# Designing a Nanobody Against Rap1 GTPase-GDP Dissociation Stimulator 1

The target is Rap1 GTPase-GDP dissociation stimulator 1 from Percomorphaceae, possibly a single domain of it.

Target sequence: MENLREALEKLKLASTDSTTDSMETSLDCLLTALAQNNTEASRKMQGMGVLPLLPTLLSPQSSCTPKVANIIAEMAKNEFMRNPCVEAGLIPPLVQLLNSSDQEVLLQTGRALGNICYDSRK

Starting nanobody, numbered sequentially: QVQLVETGGGLVQPGGSLRLSCTASGFTSGIRLSTWYRQAPGKQRELVAVIIAKYNIINYTDSVRGRFTISRDNTKNMVYLQMNSLKPEDTAVYYCNVASSGSWGQGTQVTVSS

Structure prediction before any mutation:
């Protein structure tokens, strides 16, 4: 989890970052951490204030957008993350991405929205 | 495994109305995202409408706003698209999708011509 903290700190500084490679490396680290222990990584991301940053990273023109949507989809597998994702303002930019011609963006955006919007009450 | 079947398409005059239906099988309760897309000949598939019932979110592409209405009947596991004031530019194959499905149904053809 120390690599996760470092990646999250770099991501929080992304607005001053001069390269896309730094962004992609940080996002890959987040995806790896989610794959290793989804619940723990999701709590850390929430605790470090990552969620409010994610709407600005969901640009239709960014090569990073499928990875950002994938991260959101993975976090939202956890019930406790779903309302925080809504409160962070993730639904409007994800809805706009539903009109993407990029099949990976479409897939990951659909996964992200589906998990955020999942309702386990019967 | 999700299977999607679209119905309700047809030939209609400009200004007419159609109601499209989408049956999704293989779904259980819990999934609350439903969408309609369309694809005109020679064009890319485009989003038409989305409904997220859990958060009362309904959104439309600008060209259909005020004319089309998406709705969902959870008791019948049905998604609808009511299309009013149809125009020739609405001519397309219409597809539904529910949640993050990576698969598409065959769609239903809507043709608006005089």
């Amino acid at each position: 989890m120390e690599n996760l903290r470092e990646a999250l700190e770099k991501l929080k500084l992304a607005s001053t970052d001069s390269t896309t490679d730094s962004m992609e490396t940080s996002l890959d680290c987040l995806l790896t951490a989610l794959a290793q222990n989804n619940t723990e990584a999701s709590r850390k991301m929430q605790g470090m204030g990552v969620l409010p940053l994610l709407p600005t990273l969901l640009s239709p023109q960014s090569s990073c957008t499928p990875k950002v949507a994938n991260i959101i989809a993975e976090m939202a597998k956890n019930e406790f993350m779903r309302n925080p994702c809504v409160e962070a303002g993730l639904i409007p930019p994800l809805v706009q991405l539903l009109n993407s011609s990029d099949q990976e963006v479409l897939l990951q955006t659909g996964r992200a929205l589906g998990n955020i919007c999942y309702d386990s009450r019967k | 495994q999700v299977q999607l079947v679209e119905t309700g398409g047809g030939l209609v005059q400009p200004g007419g109305s159609l109601r499209l239906s989408c049956t999704a099988s293989g779904f259980t309760s819990g999934i609350r995202l439903s969408t309609w897309y369309r694809q005109a000949p020679g064009k890319q598939r485009e989003l038409v409408a989305v409904i997220i019932a859990k958060y009362n979110i309904i959104n439309y592409t600008d060209s259909v706003r005020g004319r089309f209405t998406i709705s969902r009947d959870n008791t019948k596991n049905m998604v609808y698209l009511q299309m009013n004031s149809l125009k020739p530019e609405d001519t397309a194959v219409y597809y539904c999708n529910v949640a993050s499905s990576g698969s598409w149904g065959q769609g239903t053809q809507v043709t608006v011509s005089s």

Every structure and every effect on binding described here is a computed prediction, not a measurement.

## Mutant 1: I31V

The binder's Ile31, in CDR1, rests against the target's Tyr118. Were it shortened to valine, predicted binding would stay about the same. Valine still reaches Tyr118, so the extra carbon appears dispensable. Ile31 stays.

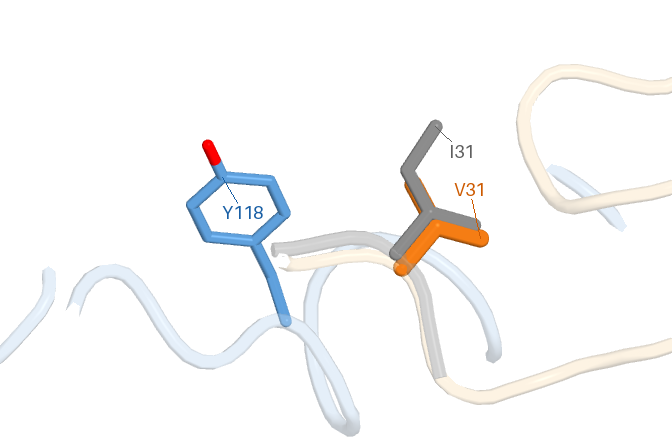
I31V beside Tyr118, with the old side chain gray, the new one orange and target residues blue. In every panel, a dashed line is a polar contact in that particular model; the discussion ignores those that don't recur across predictions.

## Mutant 2: G30F

Gly30, in CDR1, shares a backbone hydrogen bond with the target's Asp119. Under G30F, modeled binding is essentially unaffected. The ring meets the target's Arg121 and Lys122, but the hydrogen bond disappears, as does packing between the binder's Arg32 and Asp119. Gains and losses may cancel, and Gly30 remains.

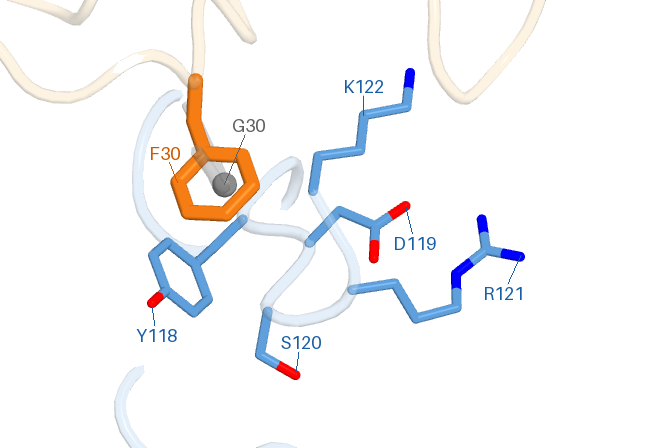
G30F with target residues Tyr118 through Lys122.

## Mutant 3: S100G

Ser100, in CDR3, grazes the target's Gly110 and Arg111. The modeled complex suggests that S100G leaves binding much as it was. Glycine forms a backbone hydrogen bond with Gly110, to no evident benefit, and is not adopted.

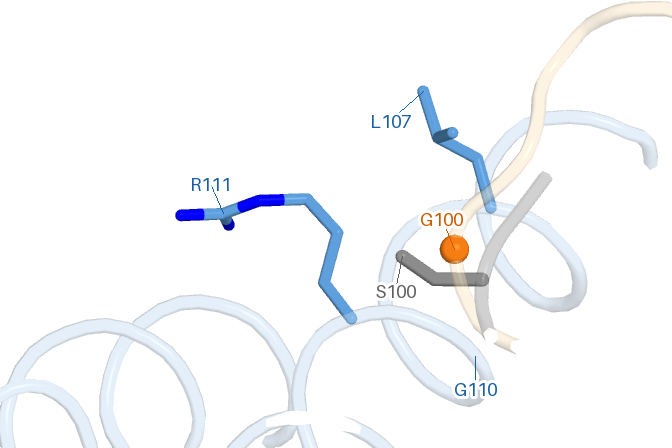
S100G near the target's Leu107, Gly110 and Arg111.

## Mutant 4: L33M

Leu33, in CDR1, lies against the target's Leu113. If L33M is tested, it is expected to come out level with the best design so far. Methionine, a hydrophobic residue of similar size, makes the same contact. Leu33 stays.

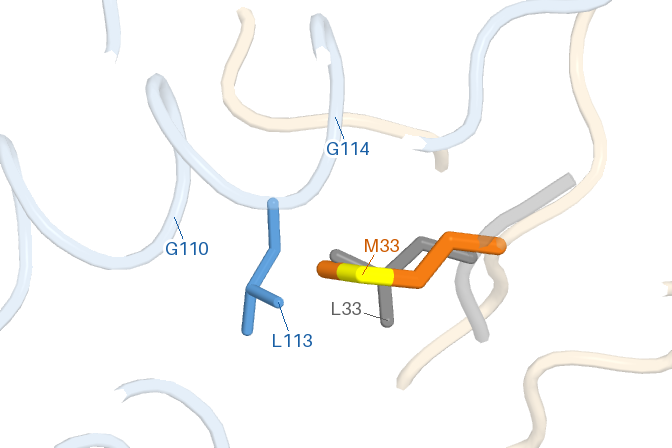
L33M near the target's Gly110, Leu113 and Gly114.

## Mutant 5: S100R

Were the binder to take on arginine at Ser100, which only brushes the target's Gly110 and Arg111, predicted binding would hardly change. Arginine hydrogen-bonds to the target's Asn115, but the cost of immobilizing a long side chain may offset this. The starting design stands.

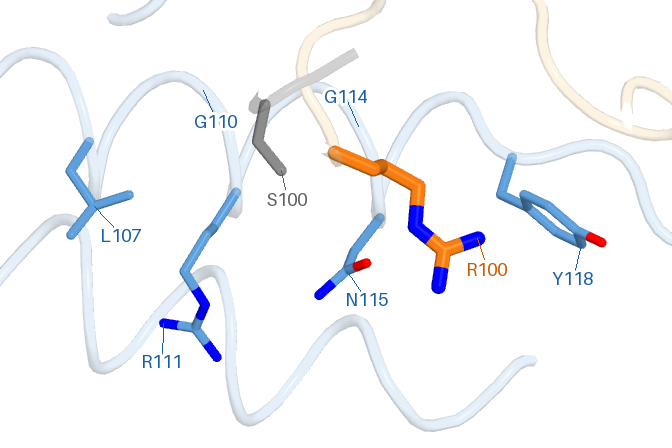
S100R among the target's Gly110, Arg111, Asn115 and Tyr118.

## Mutant 6: R32G

Arg32, in CDR1, packs against the target's Asp119. Under R32G, predicted binding is better. Glycine only skims the target's Cys117 and Tyr118, so direct contacts do not explain the gain. Its backbone freedom may let CDR1 settle more comfortably. This mutant becomes the best design so far.

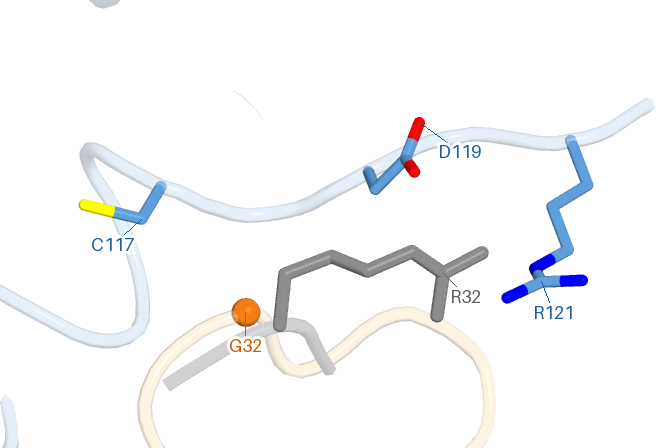
R32G near the target's Cys117, Asp119 and Arg121.

## Mutant 7: I52R

Ile52, in CDR2, contacts the target's Cys117. The modeled complex suggests that I52R loosens binding. Arginine keeps that contact and hydrogen-bonds to the Cys117 backbone, but the binder shifts. Its Ile31 gains a backbone hydrogen bond, and its Lys54 a salt bridge, with the target's Asp119, while its Tyr37 loses a hydrogen bond to the target's Leu98 backbone. A long, charged residue probably fits this nonpolar patch poorly. Ile52 is retained.

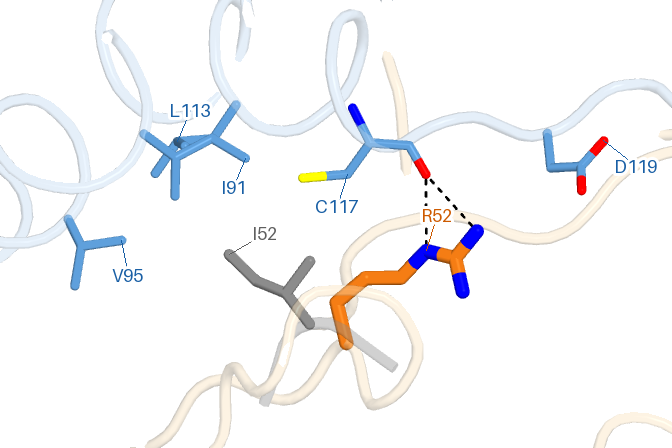
I52R near the target's Val95, Leu113, Cys117 and Asp119.

## Mutant 8: I52W and K54L

In CDR2, Ile52 touches the target's Cys117, and Lys54 hydrogen-bonds to the backbone of its Tyr118. If I52W and K54L are tested together, they are expected to fall far behind the best design so far. No reliable binding arrangement emerges. Tryptophan may be too bulky, and leucine's side chain cannot hydrogen-bond, but their effects cannot be separated. Neither is kept.

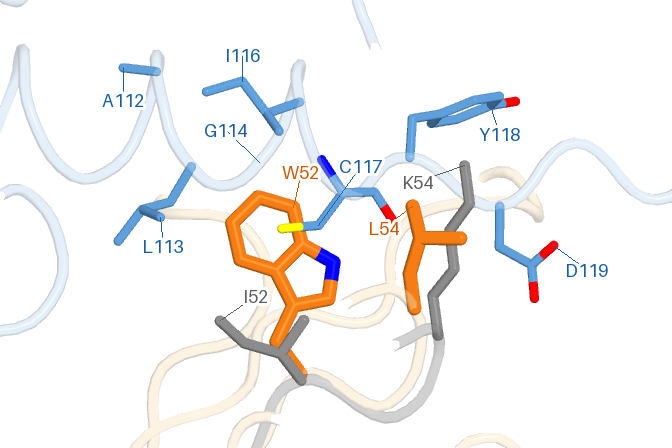
I52W and K54L laid onto the earlier design's pose, near the target's Leu113, Cys117 and Tyr118.

## Mutant 9: G30R and G32R

Gly30 bonds to the backbone of the target's Asp119, while Gly32 lightly touches its Cys117 and Tyr118. Were both to become arginine, the predicted result would be weaker binding. Arg30 packs and hydrogen-bonds with Tyr118, and Arg32 forms a salt bridge with Asp119. These may not repay the lost backbone bond and loop flexibility, though neither substitution is isolated here. Both glycines stay.

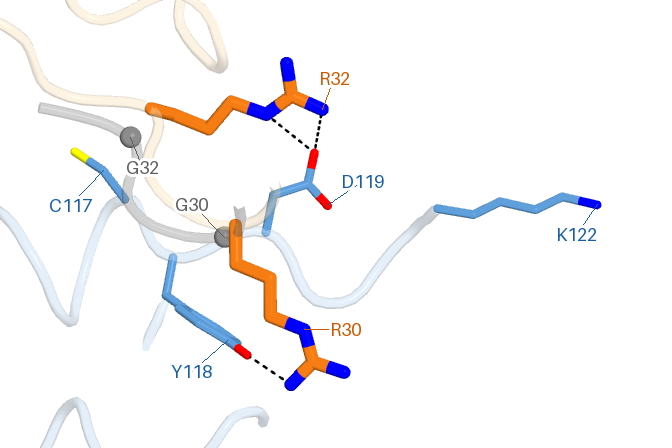
G30R and G32R beside the target's Cys117, Tyr118, Asp119 and Lys122.

## Mutant 10: L33I and G102D

Leu33 contacts the target's Leu113, while Gly102, in CDR3, has no consistent partner. Under L33I and G102D together, modeled binding improves. Ile33 reaches both Leu113 and Cys117 of the target, and Asp102 grazes its Leu107.

Elsewhere, the binder's Tyr37 gains packing on the target's Leu98 as Val50 loses it. The binder's Leu47 backbone and Tyr55 gain hydrogen bonds to the target's Asn99 and Asn83, respectively. The whole interface may seat better, but neither substitution can be credited alone. Both are carried forward.

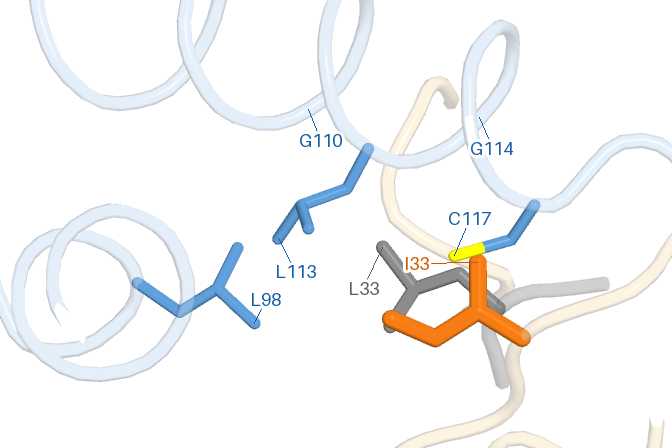
L33I among the target's Leu98, Leu113 and Cys117.

## Mutant 11: S100G

Ser100 now makes no lasting contact with the target. The modeled complex suggests that S100G weakens binding in this background. Glycine again bonds to the backbone of the target's Gly110, but the binder's Tyr37 loses its packing on Leu98, and its Tyr55 the bond to Asn83. A once neutral substitution may now disturb contacts gained since. Ser100 stays.

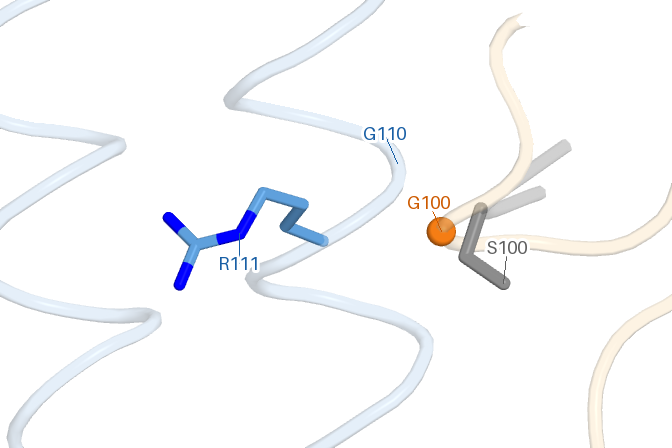
S100G beside the target's Gly110 and Arg111.

## Mutant 12: G30R

Gly30 still bonds to the backbone of the target's Asp119. If G30R is tested alone, it is expected to trail the best design so far by a wide margin. Arginine preserves the bond and packs on the target's Tyr118 and Asp119, yet the binder's Ile33 leaves Cys117 and its Tyr55 no longer bonds to Asn83. Since phenylalanine was tolerated earlier, charge or the altered background may matter more than bulk. Gly30 is retained.

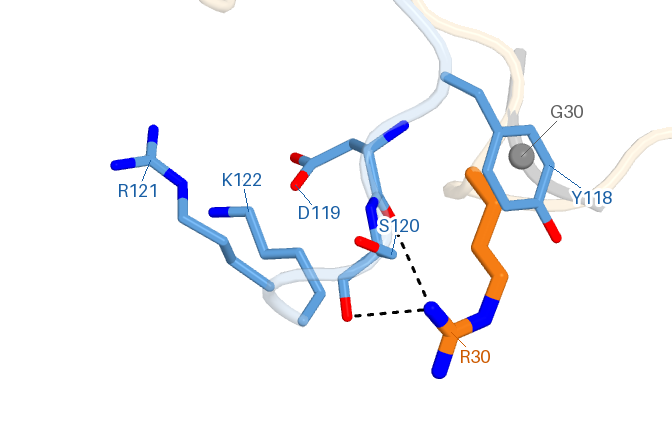
G30R with target residues Tyr118 through Lys122.

## Mutant 13: Y55G

Tyr55, in CDR2, packs against the target's Val86, Ile91, Ile116 and Cys117, and hydrogen-bonds to Asn83 and the Ile116 backbone. Were it replaced by glycine, the predicted result would be a large loss of binding. The model cannot place this mutant with confidence, probably because removing the ring leaves a hydrophobic patch uncovered. Tyr55 stays.

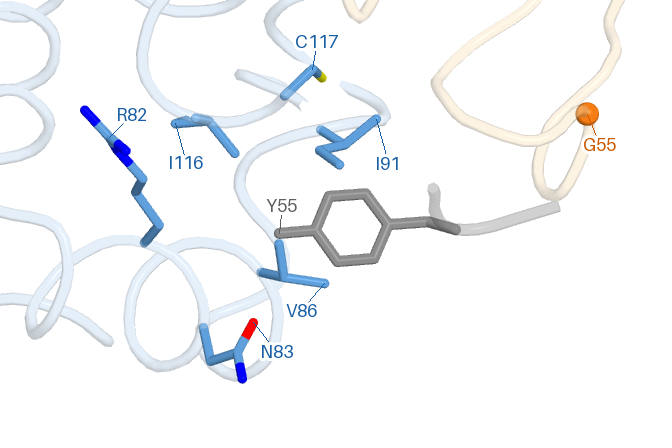
Y55G laid onto the earlier design's pose, near the target's Asn83, Val86, Ile91, Ile116 and Cys117.

## Mutant 14: Y55K

The same Tyr55, set among the target's Val86, Ile91, Ile116 and Cys117, now becomes lysine. Under Y55K, predicted binding is far worse. Again no dependable complex emerges. Lysine offers length but no broad ring, and brings charge to a largely nonpolar site. Both mutants suggest that the ring is an anchor, and it is kept.

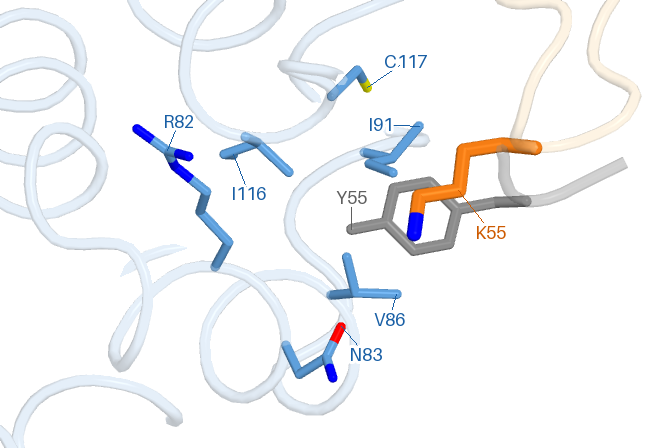
Y55K near the target's Asn83, Val86, Ile91, Ile116 and Cys117.

## Mutant 15: I33F

Ile33 sits against the target's Leu113 and Cys117. The modeled complex suggests that I33F loosens binding. Phenylalanine spreads across the target's Leu98, Gly110, Leu113 and Gly114, and the binder's Ser29 picks up Tyr118. However, the Cys117 contact goes, along with the binder's Tyr55 hydrogen bonds to Asn83 and Ile116. The rigid ring may wedge the surfaces out of alignment where aliphatic chains fit. Ile33 remains.

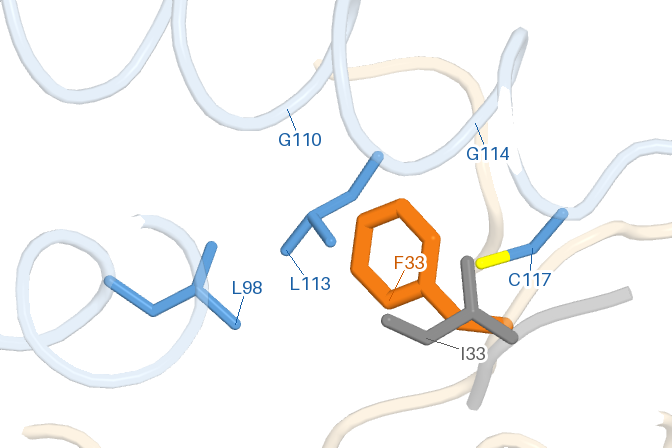
I33F among the target's Leu98, Gly110, Leu113, Gly114 and Cys117.

## Mutant 16: G32A

Gly32 now makes faint contact with the target's Cys117 and Asp119. If G32A is tested, it is expected to come out far behind the best design so far. Alanine packs on Cys117, but the binder's Gly30, Tyr37 and Tyr55 lose their bond to Asp119, packing on Leu98 and bond to Asn83, respectively. With arginine also less favorable, the loop probably needs a conformation or close approach that glycine best allows. Gly32 stays.

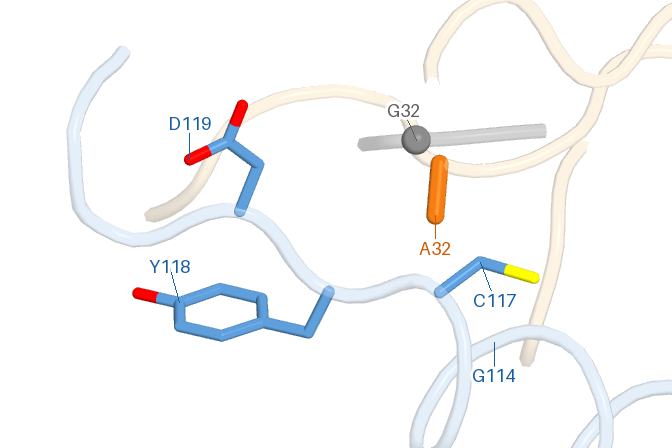
G32A near the target's Gly114, Cys117, Tyr118 and Asp119.

## Mutant 17: A99H

The binder's Ala99, in CDR3, rests on the target's Gly110. Were it to become histidine, predicted binding would improve. Histidine keeps this contact and may better fill the hollow that glycine leaves on the helix. The binder's Val50 regains the target's Leu98, although its Ile33 leaves Cys117 and its Tyr55 loses the hydrogen bonds to Asn83 and Ile116. The contacts alone therefore do not explain the gain. A99H is carried forward.

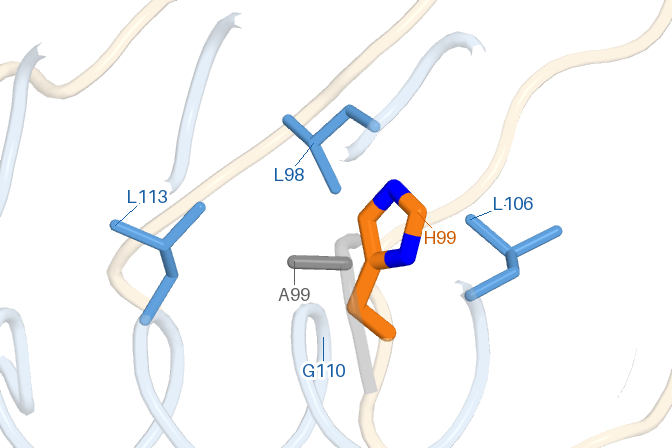
A99H among the target's Leu98, Leu106, Gly110 and Leu113.

## The Resulting Design

The best design overall combines R32G, L33I, A99H and G102D. It has a confidently modeled interface and is predicted to bind far better than the starting nanobody.

Final sequence: QVQLVETGGGLVQPGGSLRLSCTASGFTSGIGISTWYRQAPGKQRELVAVIIAKYNIINYTDSVRGRFTISRDNTKNMVYLQMNSLKPEDTAVYYCNVHSSDSWGQGTQVTVSS

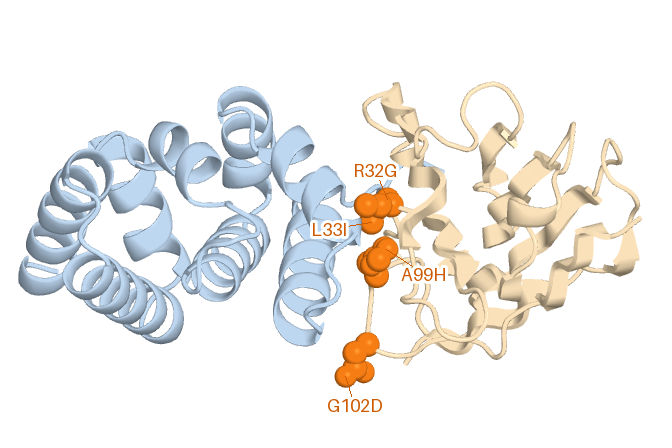
The final complex, with the target pale blue, the binder pale orange and side chains that differ from the start as orange spheres.

## What This Target Wants

The predictions favor hydrophobic cover for the target's helices. The binder's Tyr55 ring lies over Val86, Ile91 and Cys117, supported by Ile57 on Ile91 and Ile52 on Cys117. Its packing seems more important than its hydrogen bonds, which the final design does without. Binder position 33 suits a medium aliphatic side chain against Leu113, while Tyr37, Leu47 and Val50 gather around the target's Leu98 and Asn99. In CDR3, histidine at 99 is favored over alanine against Gly110. Asp102 lies on Leu107, though its own contribution is unresolved.

At the target's Tyr118–Asp119 loop, the predictions favor backbone recognition: the binder's Gly30 bonds to the main chain of Asp119 and its Lys54 to that of Tyr118, with glycine preferred at position 32.

The models disfavor arginine at binder positions 30, 32 and 52, alanine at 32, phenylalanine at 33, glycine or lysine at 55, the I52W and K54L pair, and, in the improved background, glycine at 100. An added hydrogen bond or salt bridge is no assurance of tighter predicted binding, particularly when it unsettles the rest of the interface.